Researcher: The target is the retrotransposon gag domain-containing protein from Paxillus involutus ATCC 200175.

Target sequence: MSERPTELKVGTPIHFDGSPNDASRWLHSVIAYISINDRIYTSDNKKIILALSFMSKGSAATWAEAAYENAAELENFGTWKDFQEDFKRTFVTKDVKATAIAKLSSLTQSGCGSLEKFNAEFRLLAHRSTVNSQGALIEWYLRALHPSISTQILRMDKTPESLEGWIAKAEHFNVQNERIKSLRQGRPFFNNPPSNSSRRRDPYAMDVDAIRLSPSQRADYMKKGLCFVCGKNGHRSSDHKGKTSFDKPSTPSIPKVRKTEIPSPTDPISAYAAELKKKNVSQKEILNVLKTCFAEEEEEGTDEEQVPVSRVSLASSF

Starting binder: SRFLRDRGGRPPPSLEEARRVHRALLEVNLDMRERAEERGDAEALDVLRRAAEMIRILARLIRRAQ

Predicted structure:
Amino acid sequence: MSERPTELKVGTPIHFDGSPNDASRWLHSVIAYISINDRIYTSDNKKIILALSFMSKGSAATWAEAAYENAAELENFGTWKDFQEDFKRTFVTKDVKATAIAKLSSLTQSGCGSLEKFNAEFRLLAHRSTVNSQGALIEWYLRALHPSISTQILRMDKTPESLEGWIAKAEHFNVQNERIKSLRQGRPFFNNPPSNSSRRRDPYAMDVDAIRLSPSQRADYMKKGLCFVCGKNGHRSSDHKGKTSFDKPSTPSIPKVRKTEIPSPTDPISAYAAELKKKNVSQKEILNVLKTCFAEEEEEGTDEEQVPVSRVSLASSF
Amino acid sequence: SRFLRDRGGRPPPSLEEARRVHRALLEVNLDMRERAEERGDAEALDVLRRAAEMIRILARLIRRAQ
């Protein structure tokens, strides 16, 4: 009998509330957590139940309740693949695609304030739209582009055949238009320093607010934003040092009872209680929660199968 | 009370306490069920099925408390 693997608490998913802005990222965090702990999450049921246990808020909780209702006795949740597809359909779905397509039809360069912001937004929406036709993308881009730039591109002997070609030409003509504007206004040689306006090339020019960060200081800054060990914001690596590495000995005390036949000497209820002690929940907590659980079900169980007396007795054993 | 009312005069469990208990019950149930199926232990499977109903009820109460 193999020893039980220790669960690595790295990248523990947050409790999901059903927000479409977070749904894809959240699902990936669950997939990553399962992957890191693949020796524990060996069946589709275990994977699905892990995900459901972190769907405890908002519309996610309502959806998870339906999954529990359909999976009588914690069985028959279906496959992990189907769960992921159902999750995506529910929380990530074609509303993102349809929304992106609608936004592409209304996006304009003028509305974004600069060509750079417009190009970044257009690329993002094009990706989300899942439209791959270069002709369709170019048509949207052309219509959204400021006429001063689109006219210049359309006057070329050959217009670009790809979205990226159009973006490259738009950027080129934007620079040219800035030169023309500069000449008409009689501005000095430069409007601002080229290429390095946001970066200083004098690393020794001292400014208390703008001291250059060393590579180690940049690593510390990034660590404050995202803990590499757990993947959560607000953690540092030192918060994870050595706490789980010695949870169990490398060998079990006894791998197998040596007899002609292995009897089942422990009644199942006692075995269940013994395993629960390993989960860092006290027997008092378990009893308190289960007593409250049965009191509430008795009042609300008109359309539910009634809880048998034997199940009340089972709860009391814990 | 934050989570559930307790008619026995004890303080009701907190929502976080209920989540911990629910997760523990669930994880142990699935692990024991897998082993009981490998052994063909019908008595253990019957106990685990009955415990699964408690786990389902607890999950519903946790969702309602939010």

Modeller: All structures and binding effects here are model predictions, and experiments might show something different.

Researcher: The first candidate is R10G+L61F. The binder's R10 sits in a loop near the target's like-charged K291, and L61, in the second helix, rests on target C293. Weaker or stronger?

Modeller: Stronger, by prediction, so this becomes the baseline. G10 has no lasting contact, while F61 spans the target's T292, C293 and E296. Less repulsion and a broader nonpolar surface could both help, but their effects can't be separated.

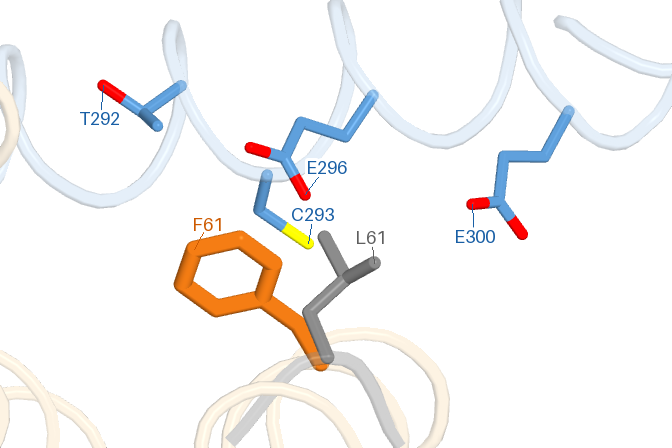
L61F beside target T292, C293, E296 and E300, with the old side chain gray, the new one orange and target residues blue. Only one of the repeated predictions is pictured each time, with dashes for its possible hydrogen bonds; some don't hold up in repeat predictions, and the text doesn't count them.

Researcher: In the binder's first helix, R20 forms a salt bridge with target E285; in the second, R56 lies against target Y68 and E69. How does R20V+R56E compare with the baseline?

Modeller: Its predicted affinity matches closely, and the baseline stays. V20 only grazes target V281. The binder shifts, and E56 pairs with target R123 but also nears E171, a like charge. The new contacts may simply offset the lost ones.

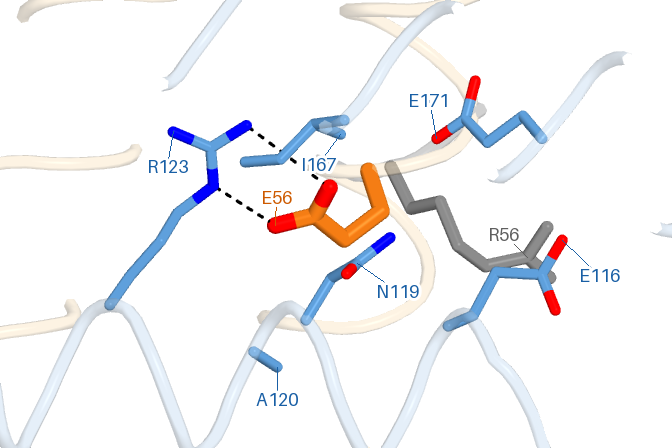
R56E with target E116, N119, A120, R123 and E171, the old binder overlaid on the new pose.

Researcher: The binder's loop residue P13 nestles against target V289 and T292. Should P13R be avoided?

Modeller: Yes, predicted binding drops. R13 finds no stable partner, the binder moves, and its F61 loses target T292. A compact, rigid proline probably suits this patch better than a long, charged side chain.

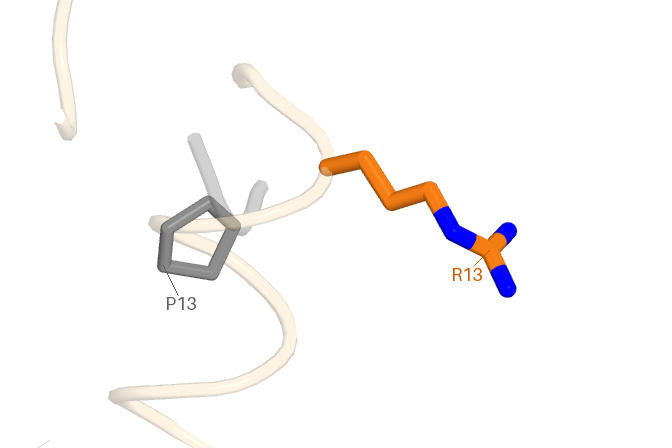
P13R, with the old binder overlaid on the new pose and no target residue near enough to draw.

Researcher: In the first helix, A24 touches the target's K279 and V281, and L30 touches its K46 and I49. Is binding gained or reduced with A24M+L30S?

Modeller: Sharply reduced in the prediction, with no reliable placement from which to read contacts. Methionine might crowd a tight spot, or serine might give up useful nonpolar contact.

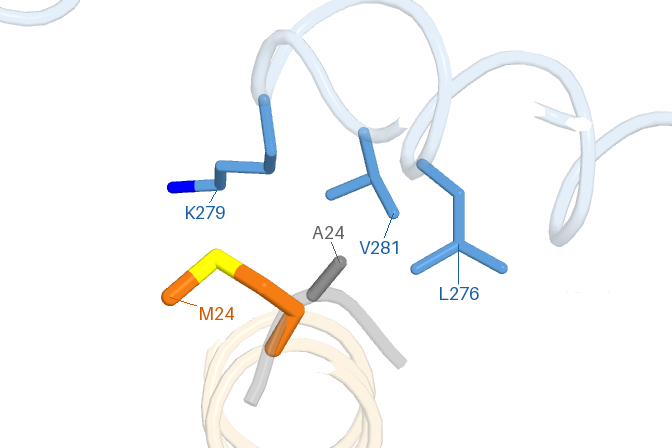
A24M with target L276, K279 and V281.

Researcher: The baseline's R20 still pairs with target E285, its L26 meets target I49 and L74, and its L30 meets K46 and I49. Weaker or stronger with R20L+L26M+L30M?

Modeller: Neither, as modelled, so nothing carries forward. L20 brushes target V281, and both methionines just reach target I49. These positions seem tolerant of other sizeable nonpolar residues, and the R20 salt bridge again looks dispensable.

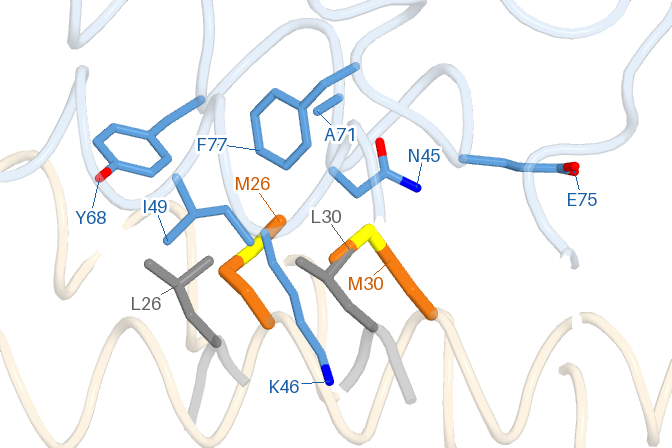
L30M and L26M among target K46, I49, Y68, A71 and F77.

Researcher: E16, near the start of the binder's first helix, makes no consistent target contact. How does E16P compare with the baseline?

Modeller: It is predicted to outperform it by a wide margin and becomes the new baseline. P16 makes no steady contact either, but the binder resettles. Its R19 gains a salt bridge to target E65, its R23 moves from target F54 to Y68, and its L26 leaves target I49 and L74. Proline can fit a helix's first turn and may stiffen it, though the contacts don't establish why the pose changes.

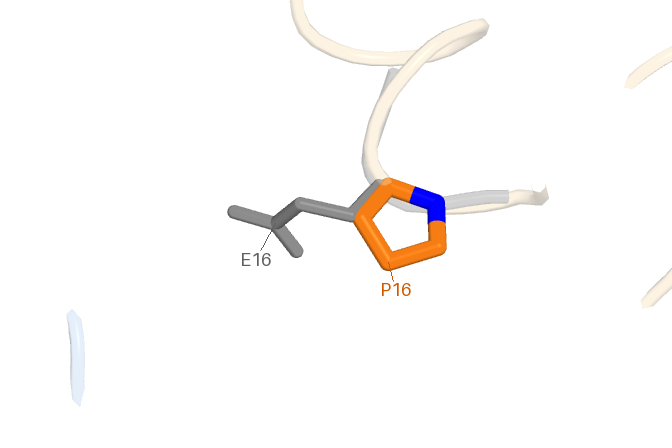
E16P, with the old binder overlaid on the new pose and no target residue within drawing range.

Researcher: The binder's R23 now lies on target Y68, and E34, further along that helix, hydrogen-bonds to target S43 and N45. Should R23Y+E34D be avoided?

Modeller: Not necessarily; it's predicted to be neutral, and the baseline stands. Y23 keeps the contact with Y68, plausibly because a ring can cover it as arginine does. The shorter D34 hardly reaches S43, so those hydrogen bonds may not be essential.

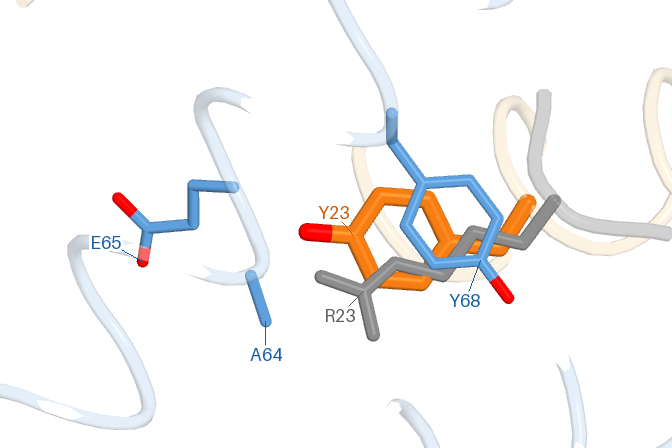
R23Y with target A64, E65 and Y68.

Researcher: The binder's P11 makes a backbone hydrogen bond to target N288, and R23 rests on target Y68. Binder E27 touches target I49, hydrogen-bonds to Y68 and pairs with K279. Is binding gained or reduced with P11S+R23V+E27R?

Modeller: Predicted binding is greatly reduced, and no trustworthy pose emerges. Putting a positive charge beside K279 is a plausible cause, but a looser loop or less coverage of Y68 could also contribute.

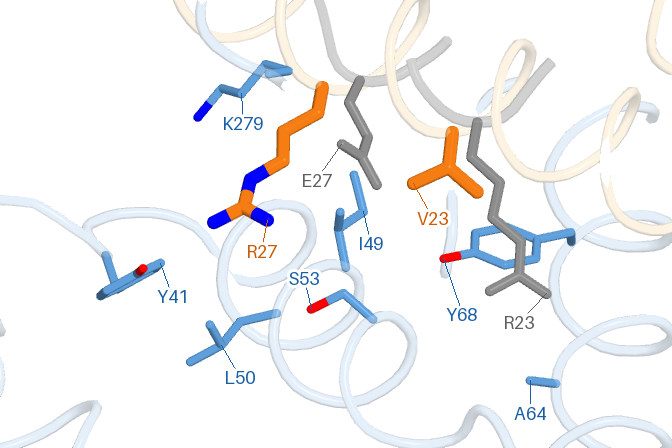
E27R and R23V with target I49, A64, Y68 and K279.

Researcher: The baseline's E34 bonds to target S43 and N45, and its M54, in the second helix, sits against target L290 and F294. Weaker or stronger with E34A+M54F?

Modeller: Much weaker, the prediction says. A34 loses its contacts, while F54 meets target F294, S310, R311 and L314 in a shifted pose. Since weakening E34's bonds was tolerated earlier, I suspect the rigid ring fits less well than flexible methionine, but neither substitution is isolated.

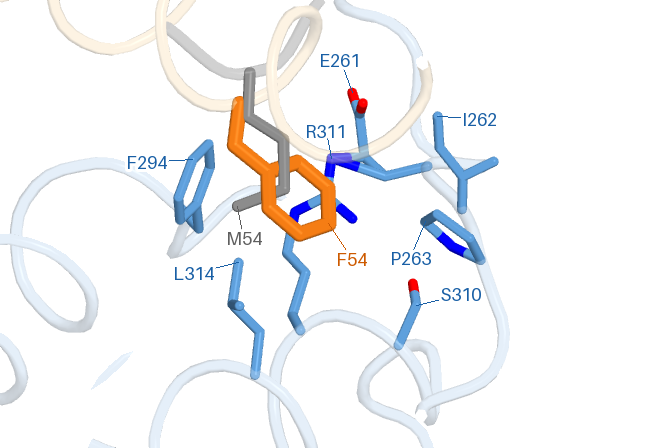
M54F with target F294, S310, R311 and L314, the old binder overlaid on the new pose.

Researcher: R19, in the binder's first helix, has its salt bridge to target E65. How does R19Q compare with the baseline?

Modeller: It falls far short in predicted affinity. Q19 holds no contact, and as the binder moves, R23 loses target Y68 and L26 loses target A71 and A72. Neutral glutamine can't form the charge pair, which probably anchors this arrangement.

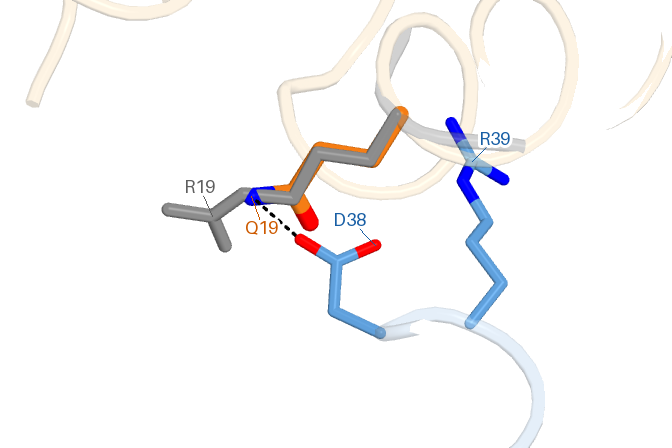
R19Q with target D38 and R39, the old binder overlaid on the new pose.

Researcher: M32, in the same helix, packs against the target's A271, Y272 and E275. Should M32K be avoided?

Modeller: Yes, modelled binding drops steeply. K32 touches the same residues, so the contacts alone don't explain it. Lysine forms no salt bridge with E275, and may pay for carrying a charge into a largely nonpolar spot.

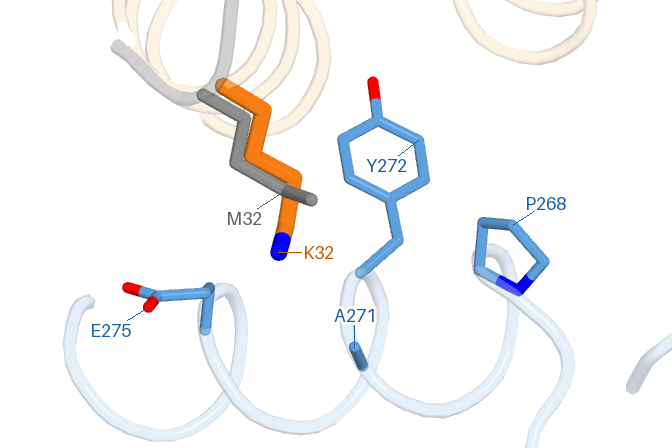
M32K with target P268, A271, Y272 and E275.

Researcher: The binder's A24 still sits against target K279 and V281. Is binding gained or reduced with A24M alone?

Modeller: Heavily reduced, by prediction. M24 keeps both neighbours, while binder E34 loses its bond to target N45. I infer there is little room for a larger side chain. That could also account for the A24M+L30S result, although the baseline differed.

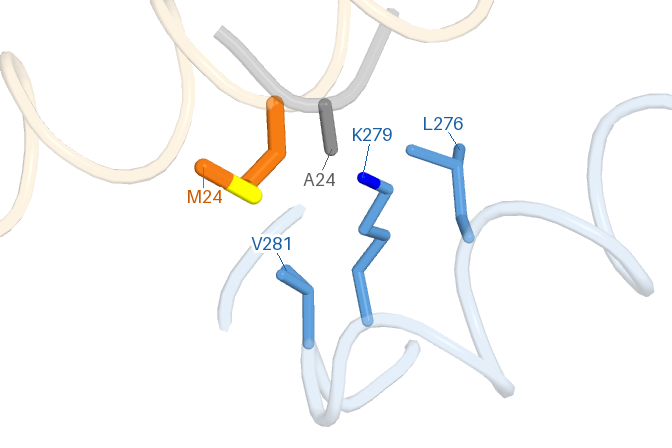
A24M on its own, with target L276, K279 and V281.

Researcher: The binder's loop residue P12 skims target N288. In the first helix, R20 pairs with target E285 and H22 touches target Y68. Weaker or stronger with P12E+R20S+H22F?

Modeller: Stronger in the prediction, making this the baseline. E12 still only skims N288, and S20 grazes target V281. F22 covers both Y68 and A72 on the target. That wider nonpolar contact is a plausible source of the gain, though the substitutions come together.

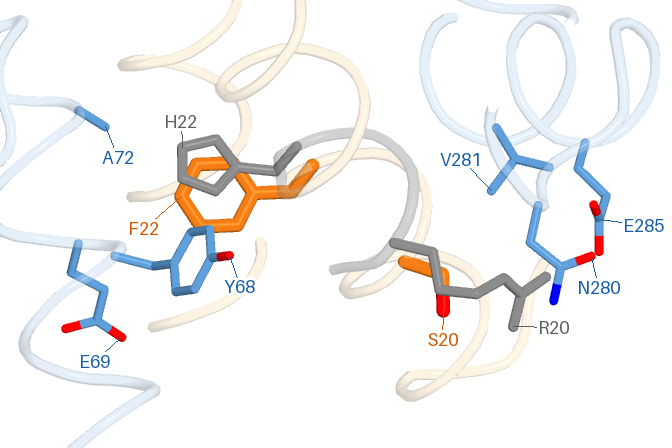
H22F and R20S with target Y68, A72, V281 and E285.

Researcher: The binder's E34 retains its bonds to target S43 and N45, while E53, in the second helix, lightly touches target R311. How does E34R+E53Q compare with the baseline?

Modeller: It is predicted to fall well short, with no dependable pose. R34 could be repelled by the target's nearby K46, and Q53 gives up a negative charge near R311. Either might matter.

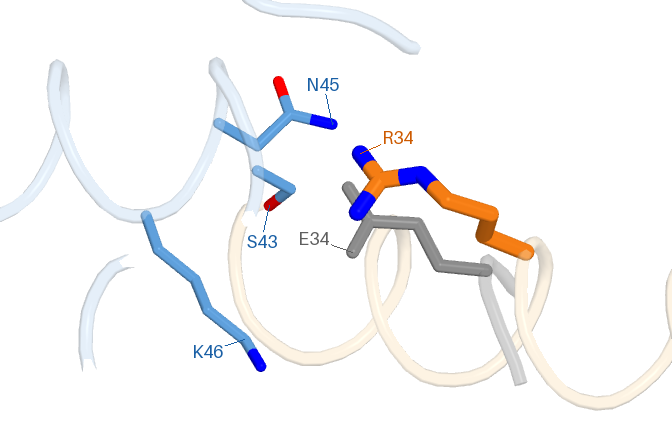
E34R with target S43, N45 and K46, the variant overlaid on the earlier design's pose.

Researcher: Which design is best overall?

Modeller: The one carrying R10G+P12E+E16P+R20S+H22F+L61F. It has a confidently modelled interface and is predicted to bind far better than the start.

Its sequence: SRFLRDRGGGPEPSLPEARSVFRALLEVNLDMRERAEERGDAEALDVLRRAAEMIRILARFIRRAQ

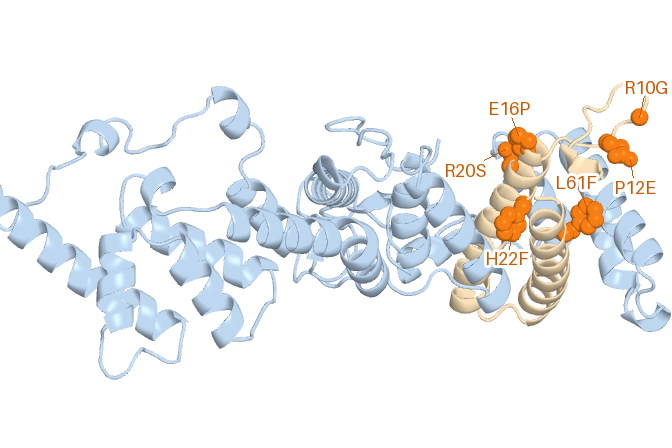
The final complex, with the target pale blue, the binder pale orange and side chains that differ from the start as orange spheres.

Researcher: What does this target want from a binder?

Modeller: The predictions favor a nonpolar core, with binder V21, L25, V28, M54 and L58 covering the target's helices around Y272, V289 and F294. Single substitutions support proline at binder positions 13 and 16, arginine at 19 facing target E65, small alanine at 24 and nonpolar methionine at 32.

Combined substitutions suggest, less firmly, phenylalanine at 22 and 61, methionine at 54, and acidic residues at 27 and 34. Position 20 looks permissive. The predictions argue against bulk at 24, positive charge at 13 or 32, and losing the charge at 19.